Student: The target is a bacteriocin immunity protein: MLEKFITKHDEIITVLKNLYTSFTKVQIKAYLPLEQTILKVIAKAENNDDAAAWSNKLVMYLQSQIVLKQIPITKEQDTLINSLSEQCKNTNLNYVYLSPVDDSLQFD

The starting design is an 89-residue minibinder: MKEQMKQFIKQLSDPSKTDEELAKILLEGADVALAYLKQKIKETKNTDPKKYAIYMSQYEITAAIKKVPPKKLSIAVDLLKRIMAMQTQ

Folding the sequences together gives this model.
């Protein structure tokens, strides 16, 4: 039952770090903007910002780049994005979202 | 047009739909949805920044749907559902 004592915040950070590694280990140039954005969200979560809200924005950003730019992803990456999506899907974004989903500047 | 968009969203949110059924719904409804979204973007551009951003996001993904390969359609649908959920928060 160790998982019931791990906070949702800590679970999200773990998935974010695994997601980051799943992109960086493939070493595709098209992944660099995605990797940088994942790192910014990890930094926000580790700085006690709202990890669920920022991860929700991140999932939408990643999905938008995959769809709009036709970026190929691995099964591992897809699984991790879906896992992150499930952990944050019902998060209220009213206070952190004022940009289109594909705007990378929203994470600065 | 608002009623047509409600039916479109309802069909996209139906958990019983297969990826093939969702792809058909998206392709058949895309032109109607784009026309509606273009109108909503114009209405909100200078009056409601949150709604403007939501409609812009819906427009960009819907416009891309015709070019999305079948294996990525579920990603596009999930994204649209998440964007639409922001309108009810």

Where do they meet?

Tutor: Binder helices 3 and 4 cover a largely nonpolar target surface around Met60, Val67, Leu68 and Val101, with polar Gln63, Ser85 and Asp102 alongside. All structures and binding effects here come from computation, not measurement.

Student: Binder Ala64 grazes target Leu68, and binder Asp78 hydrogen-bonds to target Gln63. With proline in place of Ala64 and phenylalanine in place of Asp78, which way would binding move?

Tutor: Sharply downward, most likely. No reliable bound structure emerges. Proline may disrupt helix 3, and phenylalanine cannot keep the hydrogen bond; either could be responsible.

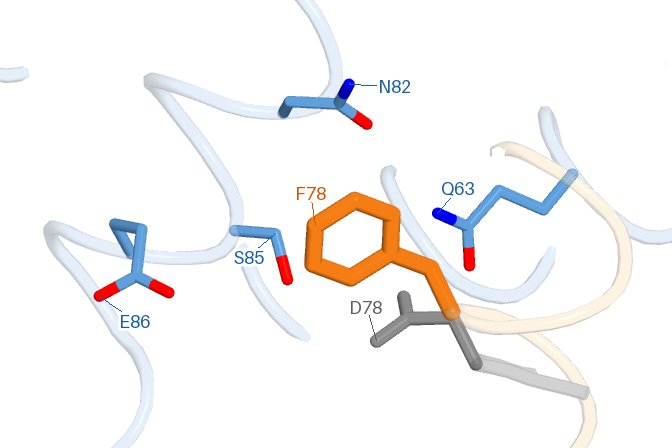
Phenylalanine (new, orange) in place of binder Asp78 (old, gray), with target Gln63, Asn82 and Ser85 (blue). These views use one predicted model apiece and draw its polar contacts as dashes; a bond that most other predictions lack is treated as absent in the text.

Student: Leu79, on binder helix 4, rests against target Met60, Gln63 and Ser64. What's the verdict on alanine in its place?

Tutor: Unfavorable: much weaker predicted binding, with no convincing placement on the target. A methyl group probably leaves the middle of the interface underfilled.

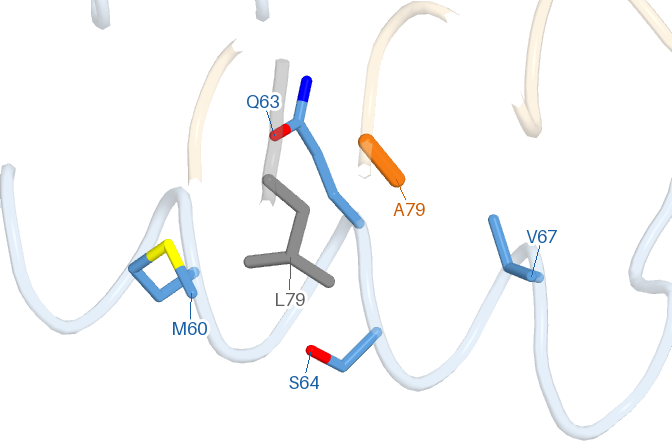
Alanine in place of binder Leu79, with target Met60, Gln63, Ser64 and Val67.

Student: Does asparagine in place of that same Leu79 make the binder stickier?

Tutor: No, it is predicted to be far less sticky, again without a dependable complex. Asparagine is close to leucine in size, so nonpolar character seems to matter too.

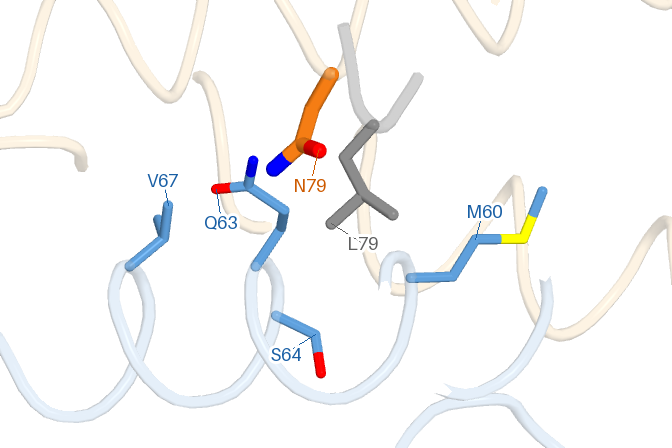
Asparagine in place of binder Leu79, with target Met60, Gln63, Ser64 and Val67.

Student: Binder Arg82, on helix 4, hydrogen-bonds to target Asn56 and Ser85 and touches Met60. Is the mutant with asparagine there a stronger binder or a weaker one?

Tutor: A much stronger one, as modelled, and it becomes the parent for subsequent changes. Asparagine keeps only the Met60 contact, and the binder shifts, its Ile54 replacing Ala53 against target Ser99 and Pro100. The shorter side chain may let the helices settle better.

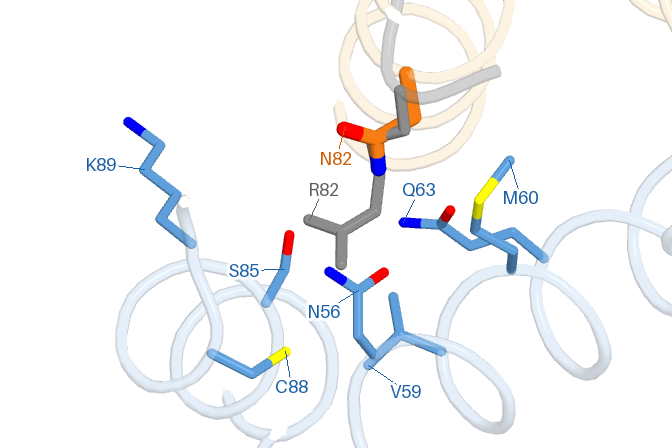
Asparagine in place of binder Arg82, with target Asn56, Met60 and Ser85.

Student: Binder Ala64 now leans on target Leu68, and binder Asp78 hydrogen-bonds to target Gln63 and Ser85. Where would binding go with methionine in place of Ala64 and histidine in place of Asp78?

Tutor: Downward, most likely. Both keep those partners, though binder Ile75 loses target Ile73 and binder Met86 loses target Met60. Added bulk at either position may disturb the fit.

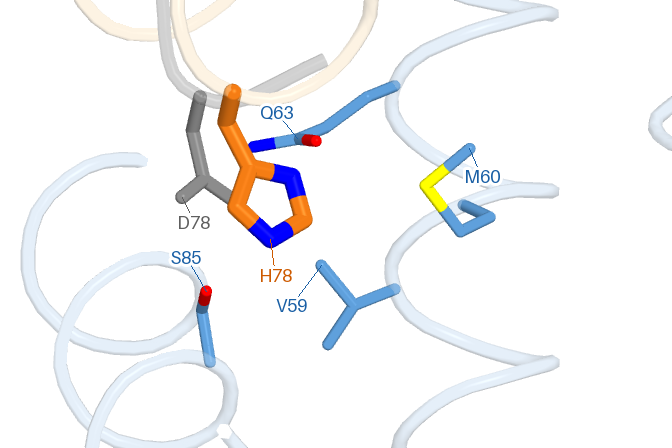
Histidine in place of binder Asp78, with target Gln63 and Ser85.

Student: Binder Asn82 and Met86 both touch target Met60, and Met86 also reaches target Val96 and Tyr97. What's the verdict on arginine in place of Asn82 plus isoleucine in place of Met86?

Tutor: Unfavorable: far weaker computed binding. Arginine regains its bond to target Ser85, isoleucine touches target Met60 and Leu93, and helix 3 slips back toward its original contacts. That reversal implicates arginine, though isoleucine may contribute.

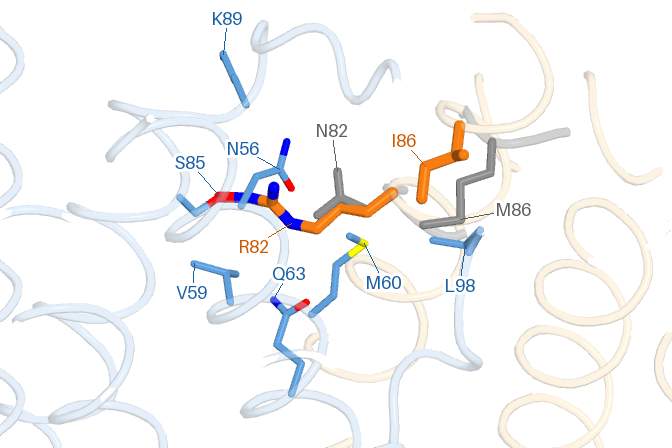
Arginine and isoleucine in place of binder Asn82 and Met86, with target Val59, Met60 and Ser85.

Student: Binder Ser57, on helix 3, touches target Pro100 and hydrogen-bonds to Asp102 and the Val101 backbone. Binder Leu79 meets target Met60 and Gln63. Does arginine in place of Ser57, with asparagine in place of Leu79, make it stickier?

Tutor: No, far less sticky by prediction, with no trustworthy bound arrangement. Asparagine at 79 is already damaging alone, so this says little about arginine.

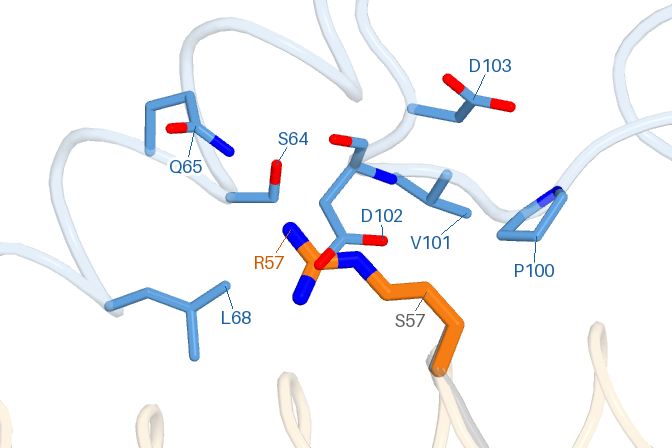
Arginine in place of binder Ser57, overlaid on the parent's pose, with target Pro100, Val101 and Asp102.

Student: Binder Lys72, in a loop, touches target Ile66 and bonds to the Ile71 backbone. Binder Ile75, on helix 4, nestles against target Gln63, Ile73 and Ile81. With isoleucine in place of Lys72 and valine in place of Ile75, is binding stronger or weaker?

Tutor: Neither; predicted binding is equivalent, so the parent stays. Both new residues touch target Ile66, and valine keeps Gln63. The backbone bond appears dispensable, and valine, branched like isoleucine, seems an adequate substitute.

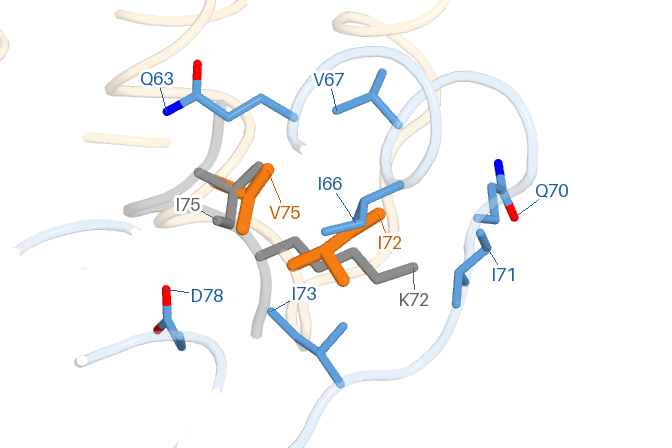
Isoleucine and valine in place of binder Lys72 and Ile75, with target Gln63, Ile66 and Ile73.

Student: Binder Lys6, on helix 1, has no lasting target contact. Which way would arginine in its place move binding?

Tutor: Probably nowhere; the prediction stays flat. Arginine keeps the charge and likewise sits away from the target.

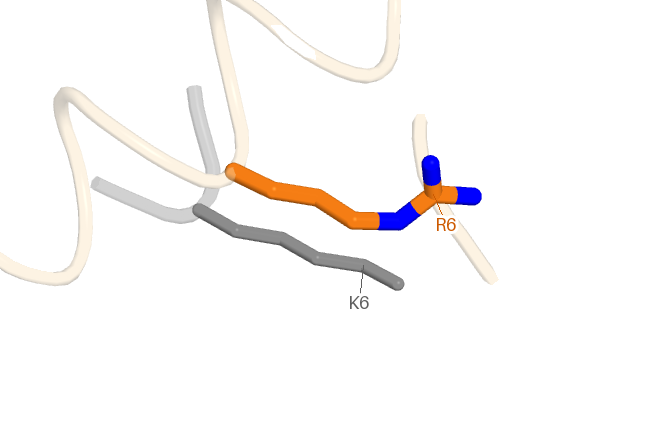
Arginine in place of binder Lys6, with no target residue near enough to draw.

Student: On helix 3, binder Ile54 touches target Ser99 and Pro100, while binder Glu60 touches target Leu68 and lies near Asp102. What's the verdict on tryptophan in place of Ile54 and lysine in place of Glu60?

Tutor: Favorable: stronger predicted binding, making this the new parent. Tryptophan lies against target Leu98; lysine keeps Leu68 and forms a salt bridge with Asp102. Turning repulsion into attraction is a plausible reason, although neither change is isolated.

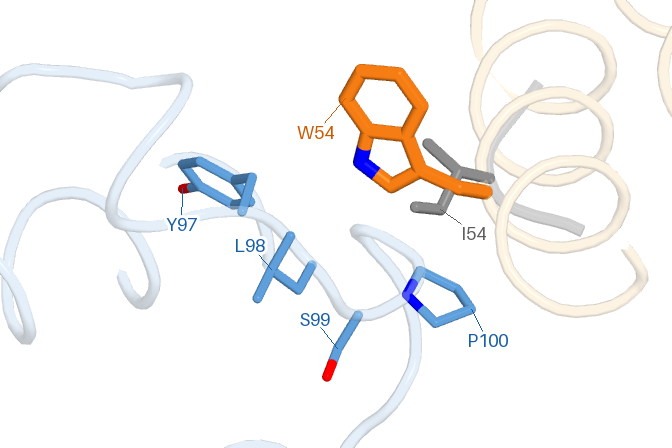
Tryptophan in place of binder Ile54, with target Leu98, Ser99 and Pro100.

Student: With binder Trp54 on target Leu98, and binder Gln58 only brushing target Val101, do valine in place of Trp54 and glutamate in place of Gln58 make it stickier?

Tutor: No, about equally sticky in the model. Valine returns to target Ser99 and Pro100, and glutamate stays marginal. The parent stands, but this hints that its advantage owes more to Lys60 than to tryptophan.

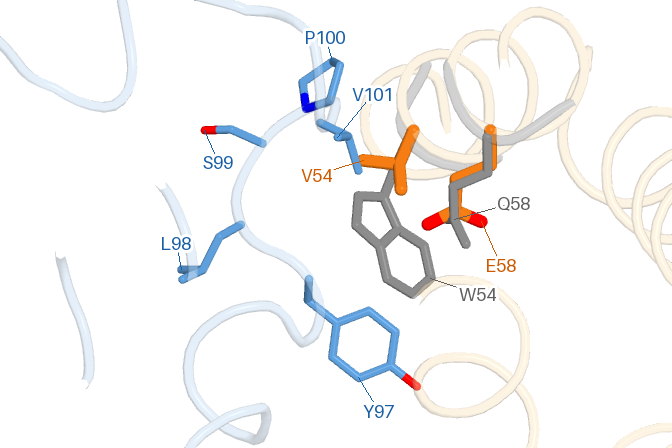
Valine and glutamate in place of binder Trp54 and Gln58, with target Leu98, Ser99, Pro100 and Val101.

Student: Binder Ile65 skims target Val67, and binder Ile75 still meets target Gln63, Ile73 and Ile81. Does valine in place of Ile65, with leucine in place of Ile75, give a stronger binder or a weaker one?

Tutor: A weaker one, by prediction. Valine remains peripheral, while leucine trades target Ile73 and Ile81 for Ile66. Valine at 75 makes that trade without evident cost, so these contacts alone don't explain the decline.

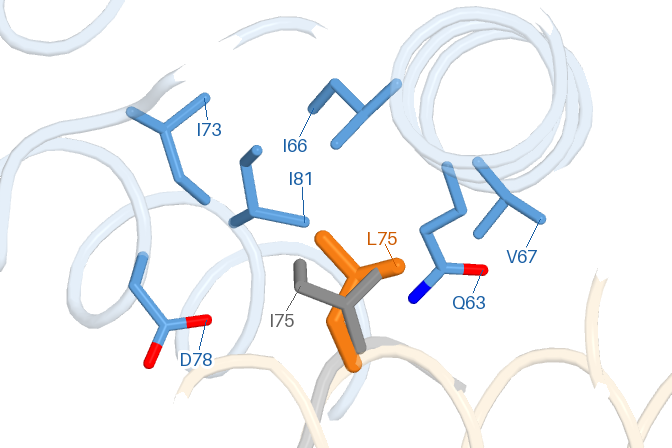
Leucine in place of binder Ile75, with target Gln63, Ile66, Ile73 and Ile81.

Student: Suppose the parent acquires leucine in place of Lys72, which contacts target Ile66 and the Ile71 backbone. Where would binding move?

Tutor: Probably nowhere; it is computed to stay level. Leucine lies against target Ile66, Gln70 and Ile73, perhaps offsetting the lost hydrogen bond.

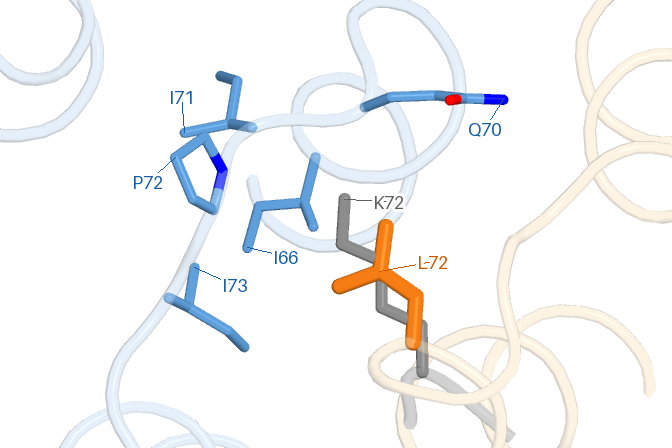
Leucine in place of binder Lys72, with target Ile66, Gln70 and Ile73.

Student: Binder Ser74 hydrogen-bonds to the target's Asn82, beside binder Ile75 on target Ile73 and Ile81. What's the verdict on proline in place of Ser74 and methionine in place of Ile75?

Tutor: Unfavorable: weaker expected binding. Proline makes no stable contact, and methionine touches target Gln63 and Ile66. The missing bond or methionine's flexibility could account for it.

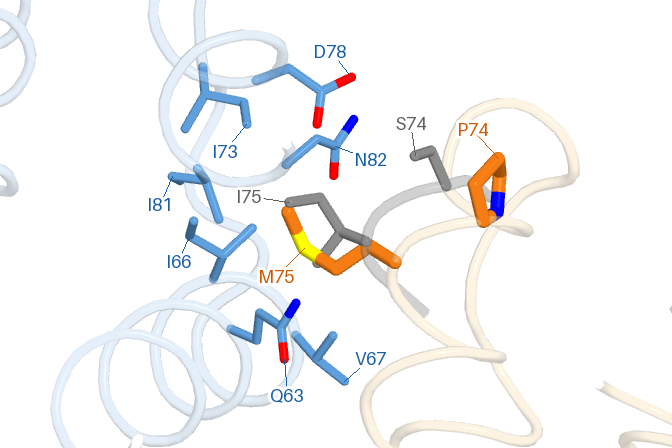
Proline and methionine in place of binder Ser74 and Ile75, with target Gln63, Ile66 and Asn82.

Student: Take binder Ile65 at the edge of target Val67 again, and Ile75 in the same niche. Do threonine in place of Ile65 and lysine in place of Ile75 make it stickier?

Tutor: No, much less sticky, as predicted. Threonine hardly engages. Lysine gains a salt bridge to the target's Asp78 and a hydrogen bond to its Asn82, but binder Ser74 loses its bond and binder Ala64 leaves target Val67 and Leu68. The new pairings may not repay partly burying a charge.

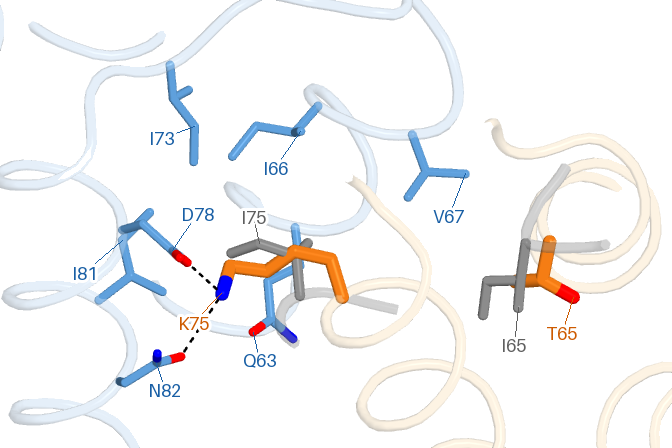
Threonine and lysine in place of binder Ile65 and Ile75, with target Val67, Asp78, Ile81 and Asn82.

Student: Binder Ser57 holds the target's Pro100 to Asp102 stretch, and binder Leu79 its Met60 and Gln63. With arginine in place of Ser57 and glutamine in place of Leu79, is the mutant stronger or weaker?

Tutor: A far weaker binder, as modelled. Arginine forms a salt bridge with target Asp102 but lacks the Val101 backbone bond, and glutamine loses Met60. This fits a need for leucine at 79, though arginine may share the blame.

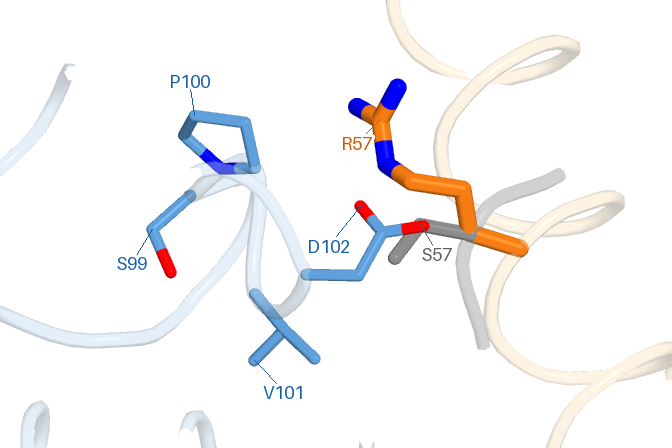
Arginine in place of binder Ser57, with target Pro100, Val101 and Asp102.

Student: Binder Lys72 contacts target Ile66 and Ile71, and binder Met86 now touches only target Met60. Which way would binding go with histidine in place of Lys72 and lysine in place of Met86?

Tutor: Probably nowhere; little change is predicted. Histidine preserves both contacts, and lysine keeps Met60 while hydrogen-bonding to target Asn56. Its long carbon chain may stand in for methionine.

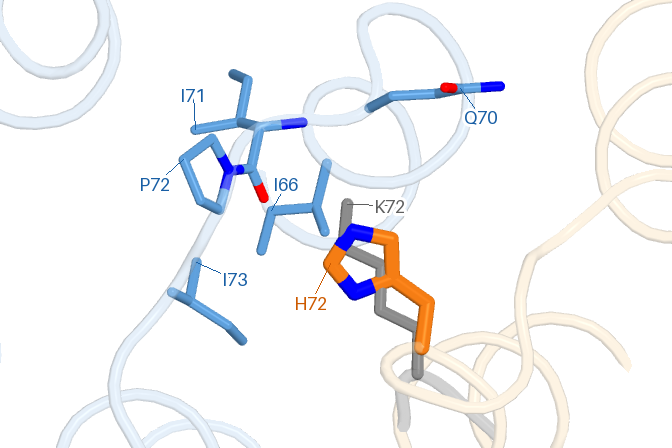
Histidine in place of binder Lys72, with target Ile66 and Ile71.

Student: Binder Ile61, on helix 3, sits among target Ser64, Leu68, Val101 and Asp102. What's the verdict on lysine in its place, plus valine in place of Met86, which touches target Met60?

Tutor: Unfavorable: much weaker predicted binding. Lysine bonds to target Ser64 and Asp102 but gives up Leu68 and Val101, and binder Ser57 loses its hold on the target backbone. Valine moves to target Leu93, Val96 and Tyr97. Lost nonpolar packing at 61 is a likely cause, though valine's share is unknown.

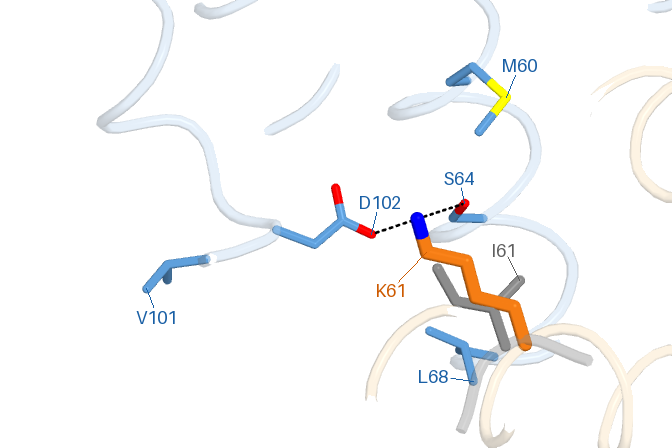
Lysine in place of binder Ile61, with target Ser64, Leu68, Val101 and Asp102.

Student: Which design comes out best overall?

Tutor: The one with asparagine in place of Arg82, tryptophan in place of Ile54 and lysine in place of Glu60. Its interface is confidently modelled, and its predicted binding is far stronger than the starting design's: MKEQMKQFIKQLSDPSKTDEELAKILLEGADVALAYLKQKIKETKNTDPKKYAWYMSQYKITAAIKKVPPKKLSIAVDLLKNIMAMQTQ

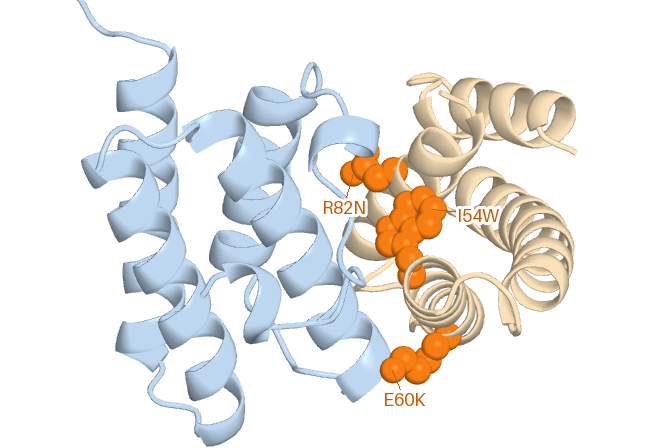
The final complex, with the target pale blue, the binder pale orange and the changed side chains as orange spheres.

Student: So what does this target want from a binder?

Tutor: The predictions favor a nonpolar core: binder Leu79 against target Met60 and Gln63, binder Ile61 against target Leu68 and Val101, and a side chain branched near the backbone, isoleucine or valine, at 75. Around it, they favor compact asparagine over arginine at binder position 82, and lysine at 60 facing target Asp102. The best design also keeps the hydrogen bonds of its Ser57, Ser74 and Asp78, while positions 54 and 72 appear tolerant.

The evidence is cleanest at 79 and 82; most other preferences rest on paired changes. The predictions argue against shrinking Leu79, risking proline inside helix 3, or putting polar or charged groups into the core, even when they gain a salt bridge.